# Substitutions in a minibinder against type-4 uracil-DNA glycosylase

The target is a type-4 uracil-DNA glycosylase from an unclassified Candidatus Omnitrophota organism.

Target sequence: MMSLEEKKLKIEKLRGKISCCKRCALFATRTNVVPGEGDCNADIMFIGEAPGRNEDLKGKPFVGRAGDVFDKLLDSVGLTRQQIYLCNILKCRPPGNRNPLSSEIKSCVGSLDIQIKVVDPQVIGTLGNFSTTYIFEKFGIPAAKISAVAGKVFDVDPSFGKIKIVPLFHPAVATYNVHKTDQLINDFQIFKRFISSKKISVSNNEDTSSQMEWAL

Starting binder sequence: PPEGLTPQERAAFEAMREFQREFGFDPNTESFVNGFLAALSPEEHEALFGKDPDYREMLRRLYRRYLA

Here is the predicted structure of the unmutated complex.
């Protein structure tokens, strides 16, 4: 099992490789790579689809309108971005925010696979159809449409480790679909089950002290 | 290392074995091969495969037979 220091080193090494990646044509149209962010030792990992315009400009995941929704979802279960690991299937923006091409996904998911191995989460929340489809394939779960599986908890074969998969509608649904947004808010409450005091005990002592400060 | 590998196959096998020692076993061949390729620098990729268009299939065969 990797130490926290090993995880930090491997995540930083991967970020460097992503910054110079030319494995698909998106390298020619991106402004910045969007490798991901958060706690490299997180118990909870969320995987979205691809960077949008704001993400591309800032090099950070979920910083546009869908990102605001995602922050509200985290808040509703008592989580912050510092307590989870957040990334996308694609690390580079598709031009015009078009859907990812399957060739782009195939070229890019190797970086995601490394992130999953290093973070070693207890649970993965897949945000939308593209990440759900890939993660189901990766972990040998029969393919299904996001509408059929959203909000369900899937166990994986023990050969993959003790990881649970929770498919969810993508937070972008909040911009156009009230019913899916309501379902997403309700389904997101599942993550309350995975908040662990054990995670707090393995974090930096300075971080624990600052958390106690604002609890007044 | 397995007997009967070409020089290219042997180099690829050894690189994959080193990656597996670092990141562990993966029951999914595609996931393993994708992660392995993402860990290579462009220079390492060129050195292992050159412009061989079929290197992914070679990696799948070697992984399934010897490392999976």
């Amino acid at each position: 099992m990797m130490s926290l220091e090993e995880k930090k080193l491997k995540i930083e090494k991967l970020r460097g490789k992503i910054s110079c990646c030319k494995r698909c044509a998106l390298f020619a149209t991106r402004t910045n790579v969007v490798p991901g962010e958060g706690d490299c030792n997180a118990d909870i990992m969320f995987i979205g689809e691809a960077p949008g315009r704001n993400e591309d400009l800032k090099g950070k995941p979920f910083v546009g309108r869908a990102g605001d929704v995602f922050d509200k979802l985290l808040d509703s279960v008592g989580l912050t971005r510092q307590q989870i690991y957040l990334c996308n299937i694609l690390k580079c923006r598709p031009p015009g925010n078009r859907n990812p091409l399957s060739s782009e996904i195939k070229s890019c998911v190797g970086s995601l696979d490394i992130q999953i191995k290093v973070v070693d989460p207890q649970v993965i929340g897949t945000l939308g159809n593209f990440s759900t489809t890939y993660i189901f394939e990766k972990f040998g779960i029969p393919a299904a449409k996001i509408s059929a599986v959203a909000g369900k908890v899937f166990d994986v074969d023990p050969s993959f480790g003790k990881i649970k998969i929770v498919p969810l509608f993508h937070p972008a649904v909040a911009t156009y679909n009230v019913h899916k947004t309501d379902q997403l808010i309700n389904d997101f409450q599942i993550f309350k089950r995975f908040i662990s005091s054990k995670k707090i005990s393995v974090s930096n002592n300075e971080d624990t002290s600052s958390q106690m400060e604002w609890a007044l | 290392p397995p007997e009967g590998l070409t020089p290219q196959e042997r180099a690829a096998f050894e690189a994959m074995r080193e990656f597996q020692r670092e990141f562990g076993f993966d029951p999914n061949t595609e996931s393993f091969v994708n992660g392995f390729l993402a860990a290579l620098s462009p220079e390492e990729h060129e050195a292992l495969f050159g412009k061989d268009p079929d290197y992914r299939e070679m990696l799948r065969r070697l992984y399934r037979r010897y490392l999976a």

All structures and binding outcomes here are computational estimates, and none has been measured.

## 1. Pro27→Ala

Is there any binding penalty from Pro27→Ala? Yes, a large one is predicted. In the starting design, Pro27 sits in a binder loop and rests against the target's Ser159 and Phe160. With alanine, the binder cannot be placed reliably on the target, so there are no new contacts to compare. Proline restricts the backbone as well as offering a nonpolar ring, and losing it may loosen the loop. The starting design remains the running best.

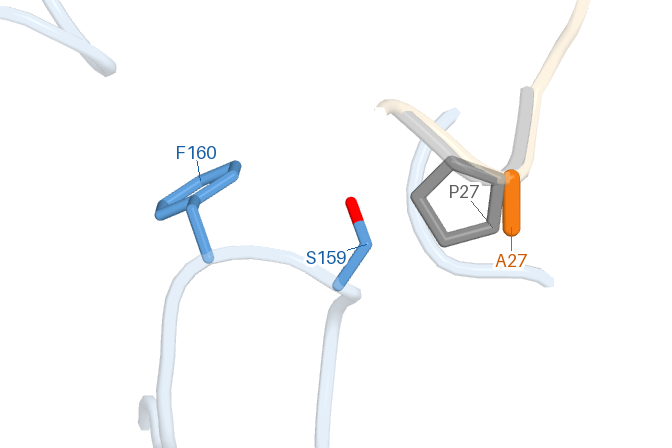
Pro27→Ala beside target Ser159 and Phe160, with the old side chain in gray, the new one in orange and target residues in blue. These views use one predicted model apiece and draw its polar contacts as dashes; only those that persist from model to model count as bonds in the text.

## 2. Glu44→Thr

What is the predicted binding consequence of Glu44→Thr? Decline, and a steep one. Glu44, in the binder's third helix, only grazes target Lys17, and the threonine variant has no dependable bound model. So faint a contact hardly explains the drop. Losing a negative charge near lysine may contribute, as may threonine's poorer fit in helices. The substitution is not kept.

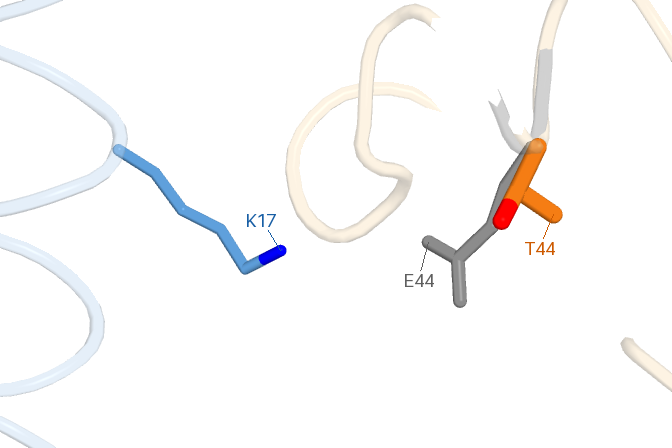
Glu44→Thr near target Lys17, with the variant overlaid on the earlier design's pose.

## 3. Phe23→Trp

If we introduce Phe23→Trp, should we expect the binder to improve? No, expect a large decline. From the binder's first helix, Phe23 nestles among target Met2, Lys10, Ile114, Lys117 and Val118. With tryptophan, the arrangement of the complex becomes uncertain. Both side chains are aromatic, so a reasonable inference is that the larger double ring does not fit this largely nonpolar site. Phe23 stays.

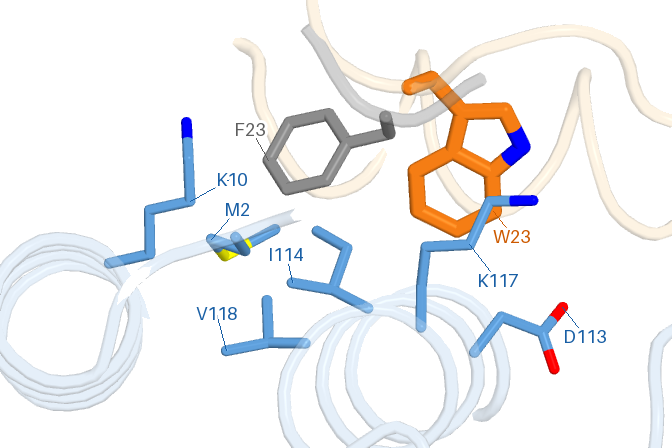
Phe23→Trp among target Met2, Lys10, Asp113, Ile114, Lys117 and Val118.

## 4. Ser31→Asn

Is binding better after Ser31→Asn, or not? It is not: the prediction is far worse. Ser31, in the binder's second helix, hydrogen-bonds to target Asp113 and Lys138, while the variant yields no trustworthy placement. Asparagine can also form hydrogen bonds, but its longer, bulkier side chain may not suit a spacing that fits serine's small hydroxyl. The starting design is still the running best.

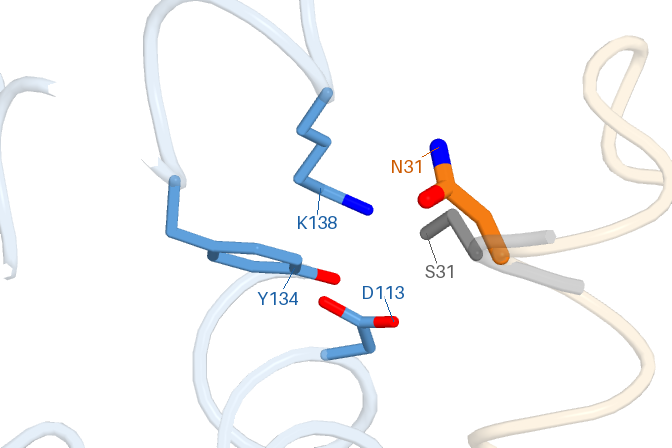
Ser31→Asn with target Asp113, Tyr134 and Lys138.

## 5. Ala39→Met

Does Ala39→Met improve this binder's affinity for the target? Yes, predicted affinity improves greatly. Ala39, in the binder's second helix, makes a backbone hydrogen bond to target Lys17. Methionine instead lies against target Lys13, Leu14 and Ile114. Its flexible, nonpolar chain probably fills space that alanine cannot reach, between hydrophobic residues and the hydrocarbon stem of a lysine.

Elsewhere, binder Leu37 gains a backbone hydrogen bond to target Arg23. Binder Phe23 loses contact with target Met2, and hydrogen bonds disappear between binder Asn28 and the backbone of target Glu137, and between binder Ser31 and target Asp113. Despite those losses, the Met39 variant becomes the running best.

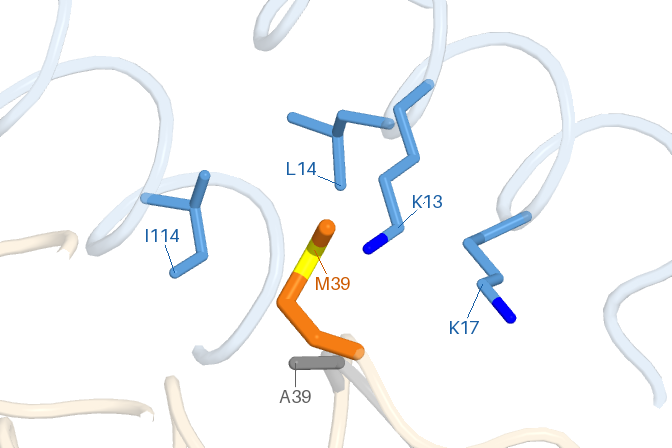
Ala39→Met with target Lys13, Leu14, Lys17 and Ile114.

## 6. Asn28→Arg

Does Asn28→Arg carry any binding penalty? None; the prediction is a bonus. In the binder's loop, Asn28 hydrogen-bonds to the backbone of target Lys138, whereas arginine finds no lasting partner on the target.

The surrounding contacts shift. Binder Glu22 and Gly24 gain backbone hydrogen bonds to target Lys10 and Lys117, respectively, and binder Phe25 settles against target Asp113. Binder Asp26 loses its salt bridge with target Lys117, and binder Pro27 leaves target Ser159. The benefit may therefore come indirectly, from a reseated loop. Arg28 joins Met39 in the running best.

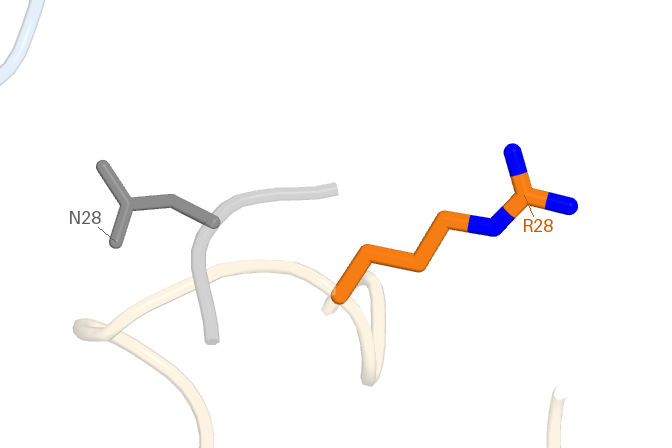
Asn28→Arg, with the old binder overlaid on the new pose and no target residue near enough to draw.

## 7. Leu37→Tyr

What verdict describes the predicted effect of Leu37→Tyr on binding? Decline. At this position in the binder's second helix, both residues lean on target Arg23 and hydrogen-bond to it through the backbone. However, binder His45 loses its own hydrogen bond to that arginine. The bulkier ring may disturb the way the binder surrounds it. Leu37 is retained.

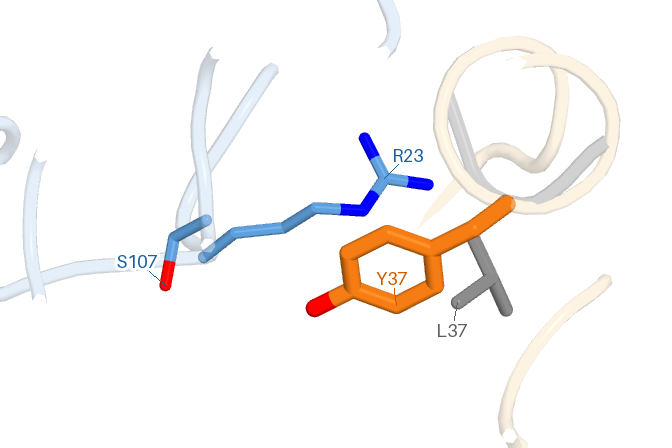
Leu37→Tyr with target Arg23 and Ser107.

## 8. Ala38→Gln

Should we expect a better binder if we introduce Ala38→Gln? No, expect a decline. Ala38, in the binder's second helix, sits against target Gly110. Glutamine keeps that contact, reaches target Ser111 and Ile114, and hydrogen-bonds to Ser111. Binder Asn34 also gains a hydrogen bond to target Asp113, but binder Phe19 loses contact with target Ile114.

Added contacts need not mean a better fit. Glycine lets a partner helix come close, and a long polar side chain wedged there may cost more in packing than its hydrogen bonding repays. The running best keeps Ala38.

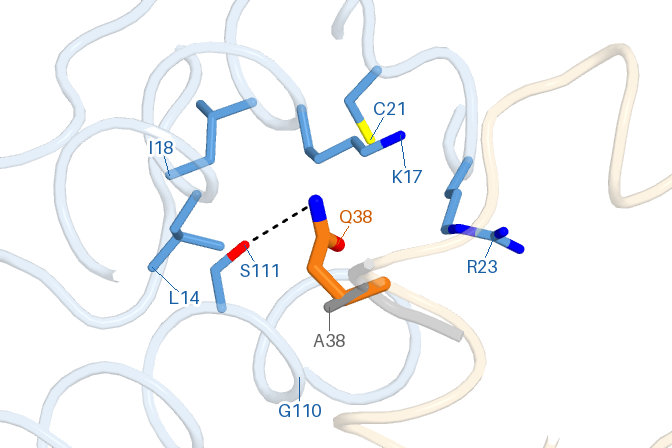
Ala38→Gln with nearby target residues, including Leu14, Lys17, Arg23, Gly110 and Ser111.

## 9. Leu40→Tyr

After Leu40→Tyr, is binding better or not? It is predicted to be much worse. Leu40, in the loop after the binder's second helix, only brushes target Lys17 and Arg23, and tyrosine holds no consistent target contact. Binder Glu22 loses its backbone hydrogen bond to target Lys10, and binder His45 loses its bond to target Arg23. Such widely separated changes suggest that leucine helps position the binder's helices. The substitution is dropped.

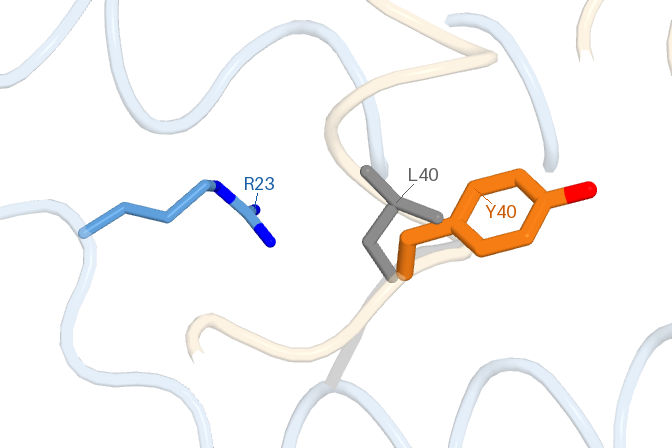
Leu40→Tyr near target Arg23.

## 10. Phe19→Met

Can you tell whether Phe19→Met improves affinity for the target? It does not; predicted affinity drops sharply. Phe19, in the binder's first helix, presses against target Ile114, which methionine scarcely reaches. The backbone hydrogen bond from binder Glu22 to target Lys10 also disappears. Being nonpolar seems insufficient here, and the broad, rigid ring probably provides a fit that a flexible chain cannot. Phe19 stays.

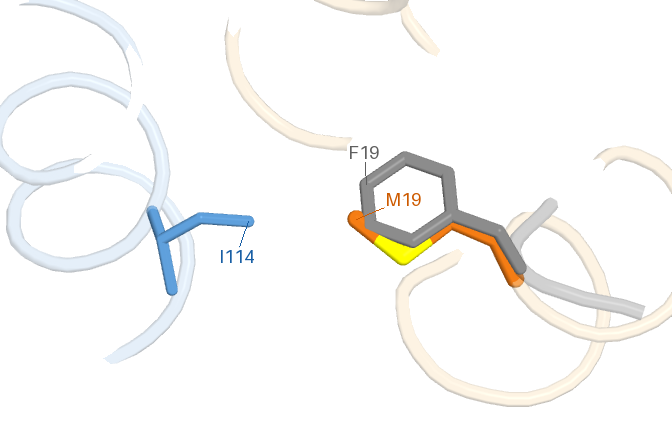
Phe19→Met beside target Ile114.

## 11. Tyr63→Ala

Any binding penalty from Tyr63→Ala? None, and a gain is predicted. Position 63 lies in the binder's fourth helix, where neither tyrosine nor alanine makes sustained contact with the target. The contacts do not explain this result, though an effect on the binder's own fold is possible. Ala63 is carried forward with Arg28 and Met39.

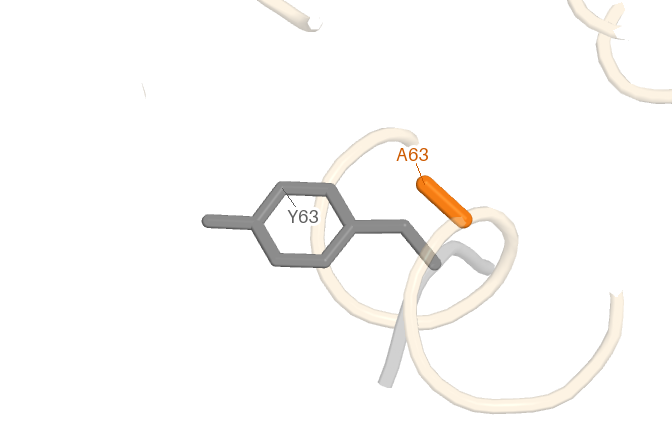
Tyr63→Ala, with no target residue close enough to show.

## 12. Glu22→Leu

What binding consequence is predicted for Glu22→Leu? None, or very nearly. Glu22, in the binder's first helix, forms salt bridges with target Lys10 and Lys13, while leucine offers only a backbone hydrogen bond to Lys10. A close approach of like charges, binder Arg60 and target Lys106, also disappears. That relief could offset the loss, or the salt bridges may be worth little, as is common when they are exposed to water. The running best is unchanged.

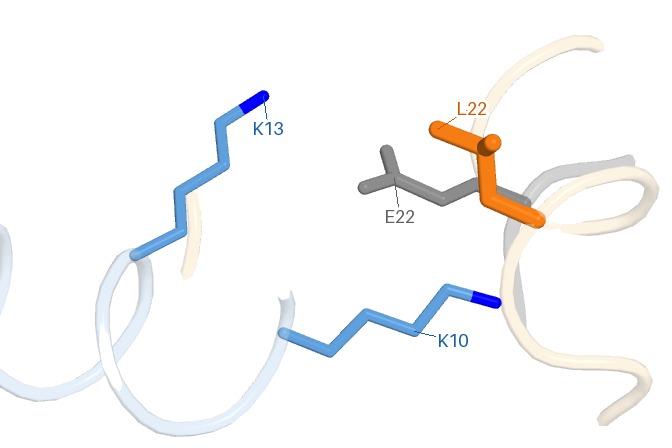
Glu22→Leu with target Lys10 and Lys13.

## 13. Gly35→Ala

If we make Gly35→Ala, should the binder improve? No, expect no meaningful change. Gly35, in the binder's second helix, lightly touches target Gly110 and Ile114. Alanine's methyl group makes firmer contact with Ile114, but binder Met39 loses the backbone hydrogen bond to target Lys17 that it has in the running best. There seems to be room for a methyl, with the gain and loss perhaps cancelling. Gly35 is retained.

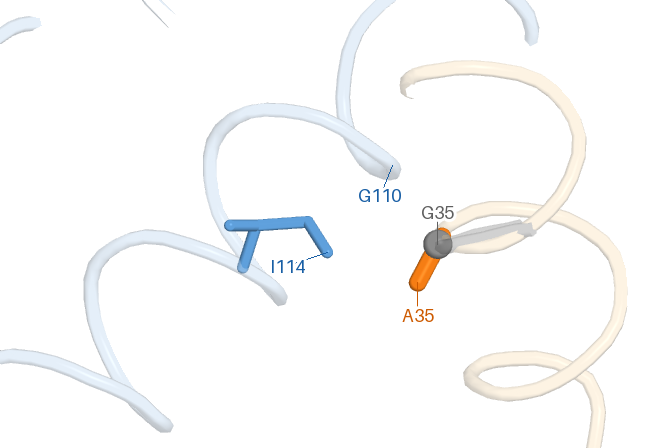
Gly35→Ala with target Gly110 and Ile114.

## 14. Phe25→Tyr

Is binding better with Phe25→Tyr, or not? No, it is computed to be far worse. Phe25, in the loop after the binder's first helix, lies across target Asp113, Ile114 and Lys117. Tyrosine still rests on Ile114 and Lys117 and hydrogen-bonds to the backbone of Asp113 and Ile114. Binder Leu40 gains a backbone hydrogen bond to target Arg23, while binder Met39 loses its own to target Lys17.

Tyrosine differs only by a hydroxyl. Stripping water from that group and fitting it against the target helix plausibly costs more than the new bonds return. Phe25 stays.

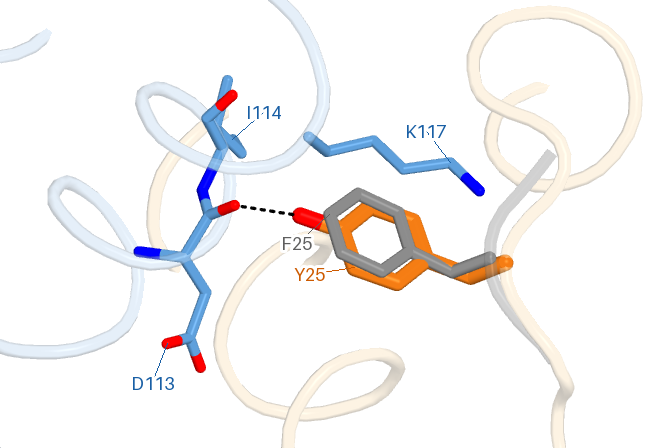
Phe25→Tyr with target Asp113, Ile114 and Lys117.

## 15. Arg56→Val

Would Arg56→Val improve the binder's affinity? No, predicted affinity holds about steady. Arg56, in the binder's fourth helix, has only glancing contact with target Lys106 and Ser107, and valine has no persistent contact at all. Tolerance of so different a side chain suggests that this position contributes little to the interface. The substitution is not carried forward.

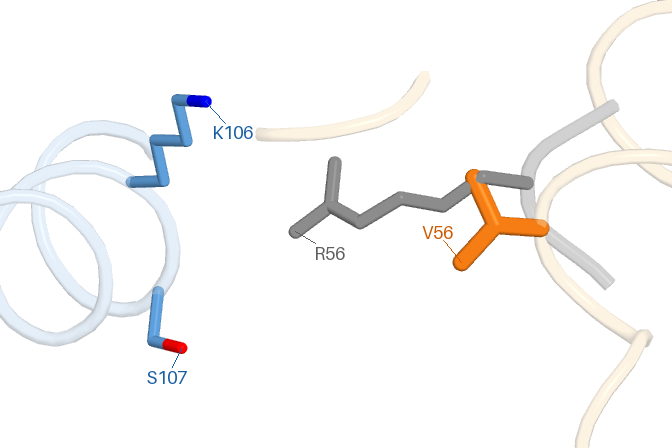
Arg56→Val near target Lys106 and Ser107.

## 16. Glu22→Phe

Is there a binding penalty for Glu22→Phe? Essentially none is predicted, and no bonus either. In place of binder Glu22's salt bridges with target Lys10 and Lys13, phenylalanine lies against both lysines and makes a backbone hydrogen bond to Lys10. Lysine has a charged tip and a nonpolar stem, so it can accommodate either kind of neighbor. Together with the leucine result, this suggests that position 22 does not need a negative charge. Glu22 remains.

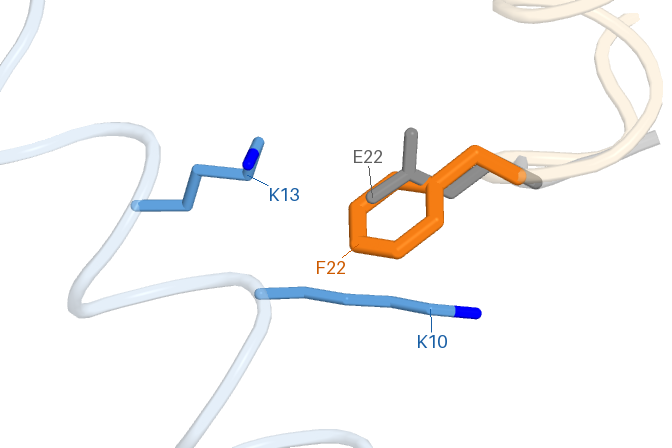
Glu22→Phe with target Lys10 and Lys13.

## The overall best design

The best design combines Asn28→Arg, Ala39→Met and Tyr63→Ala. It is predicted to bind far better than the starting design, and its interface is modelled with confidence.

Final binder sequence: PPEGLTPQERAAFEAMREFQREFGFDPRTESFVNGFLAMLSPEEHEALFGKDPDYREMLRRLARRYLA

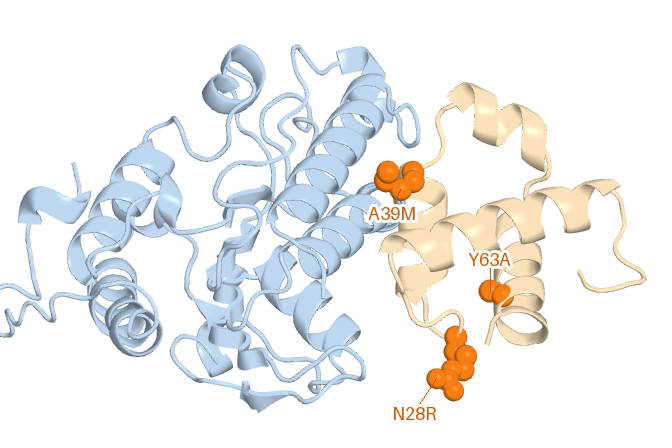
The whole final complex, with the target in pale blue, the binder in pale orange and the side chains that differ from the start as orange spheres.

## What this target wants from a binder

The predictions favor closely fitted nonpolar side chains around target Ile114. Binder Phe19, Phe23, Phe25 and Met39 all meet this residue, with Phe23 extending to target Val118 and Met39 to target Leu14. Methionine is strongly favored over alanine at position 39. Phenylalanine is strongly favored over flexible methionine at 19, larger tryptophan at 23 and more polar tyrosine at 25.

Around that center, the predictions favor small residues: binder Ser31 to hydrogen-bond with target Asp113 and Lys138, and binder Ala38 opposite target Gly110. Near target Arg23, they prefer leucine to tyrosine at binder positions 37 and 40, which preserves the hydrogen bond from binder His45. Results in the starting design also support keeping binder Pro27 and Glu44, the latter forming a salt bridge with target Lys17 in the final model. Binder Arg28 and Ala63 appear to help indirectly, while positions 22, 35 and 56 tolerate the substitutions tried.

The predictions chiefly argue against adding bulk where the fit is already close, and against trading nonpolar packing near target Ile114 for extra hydrogen bonds.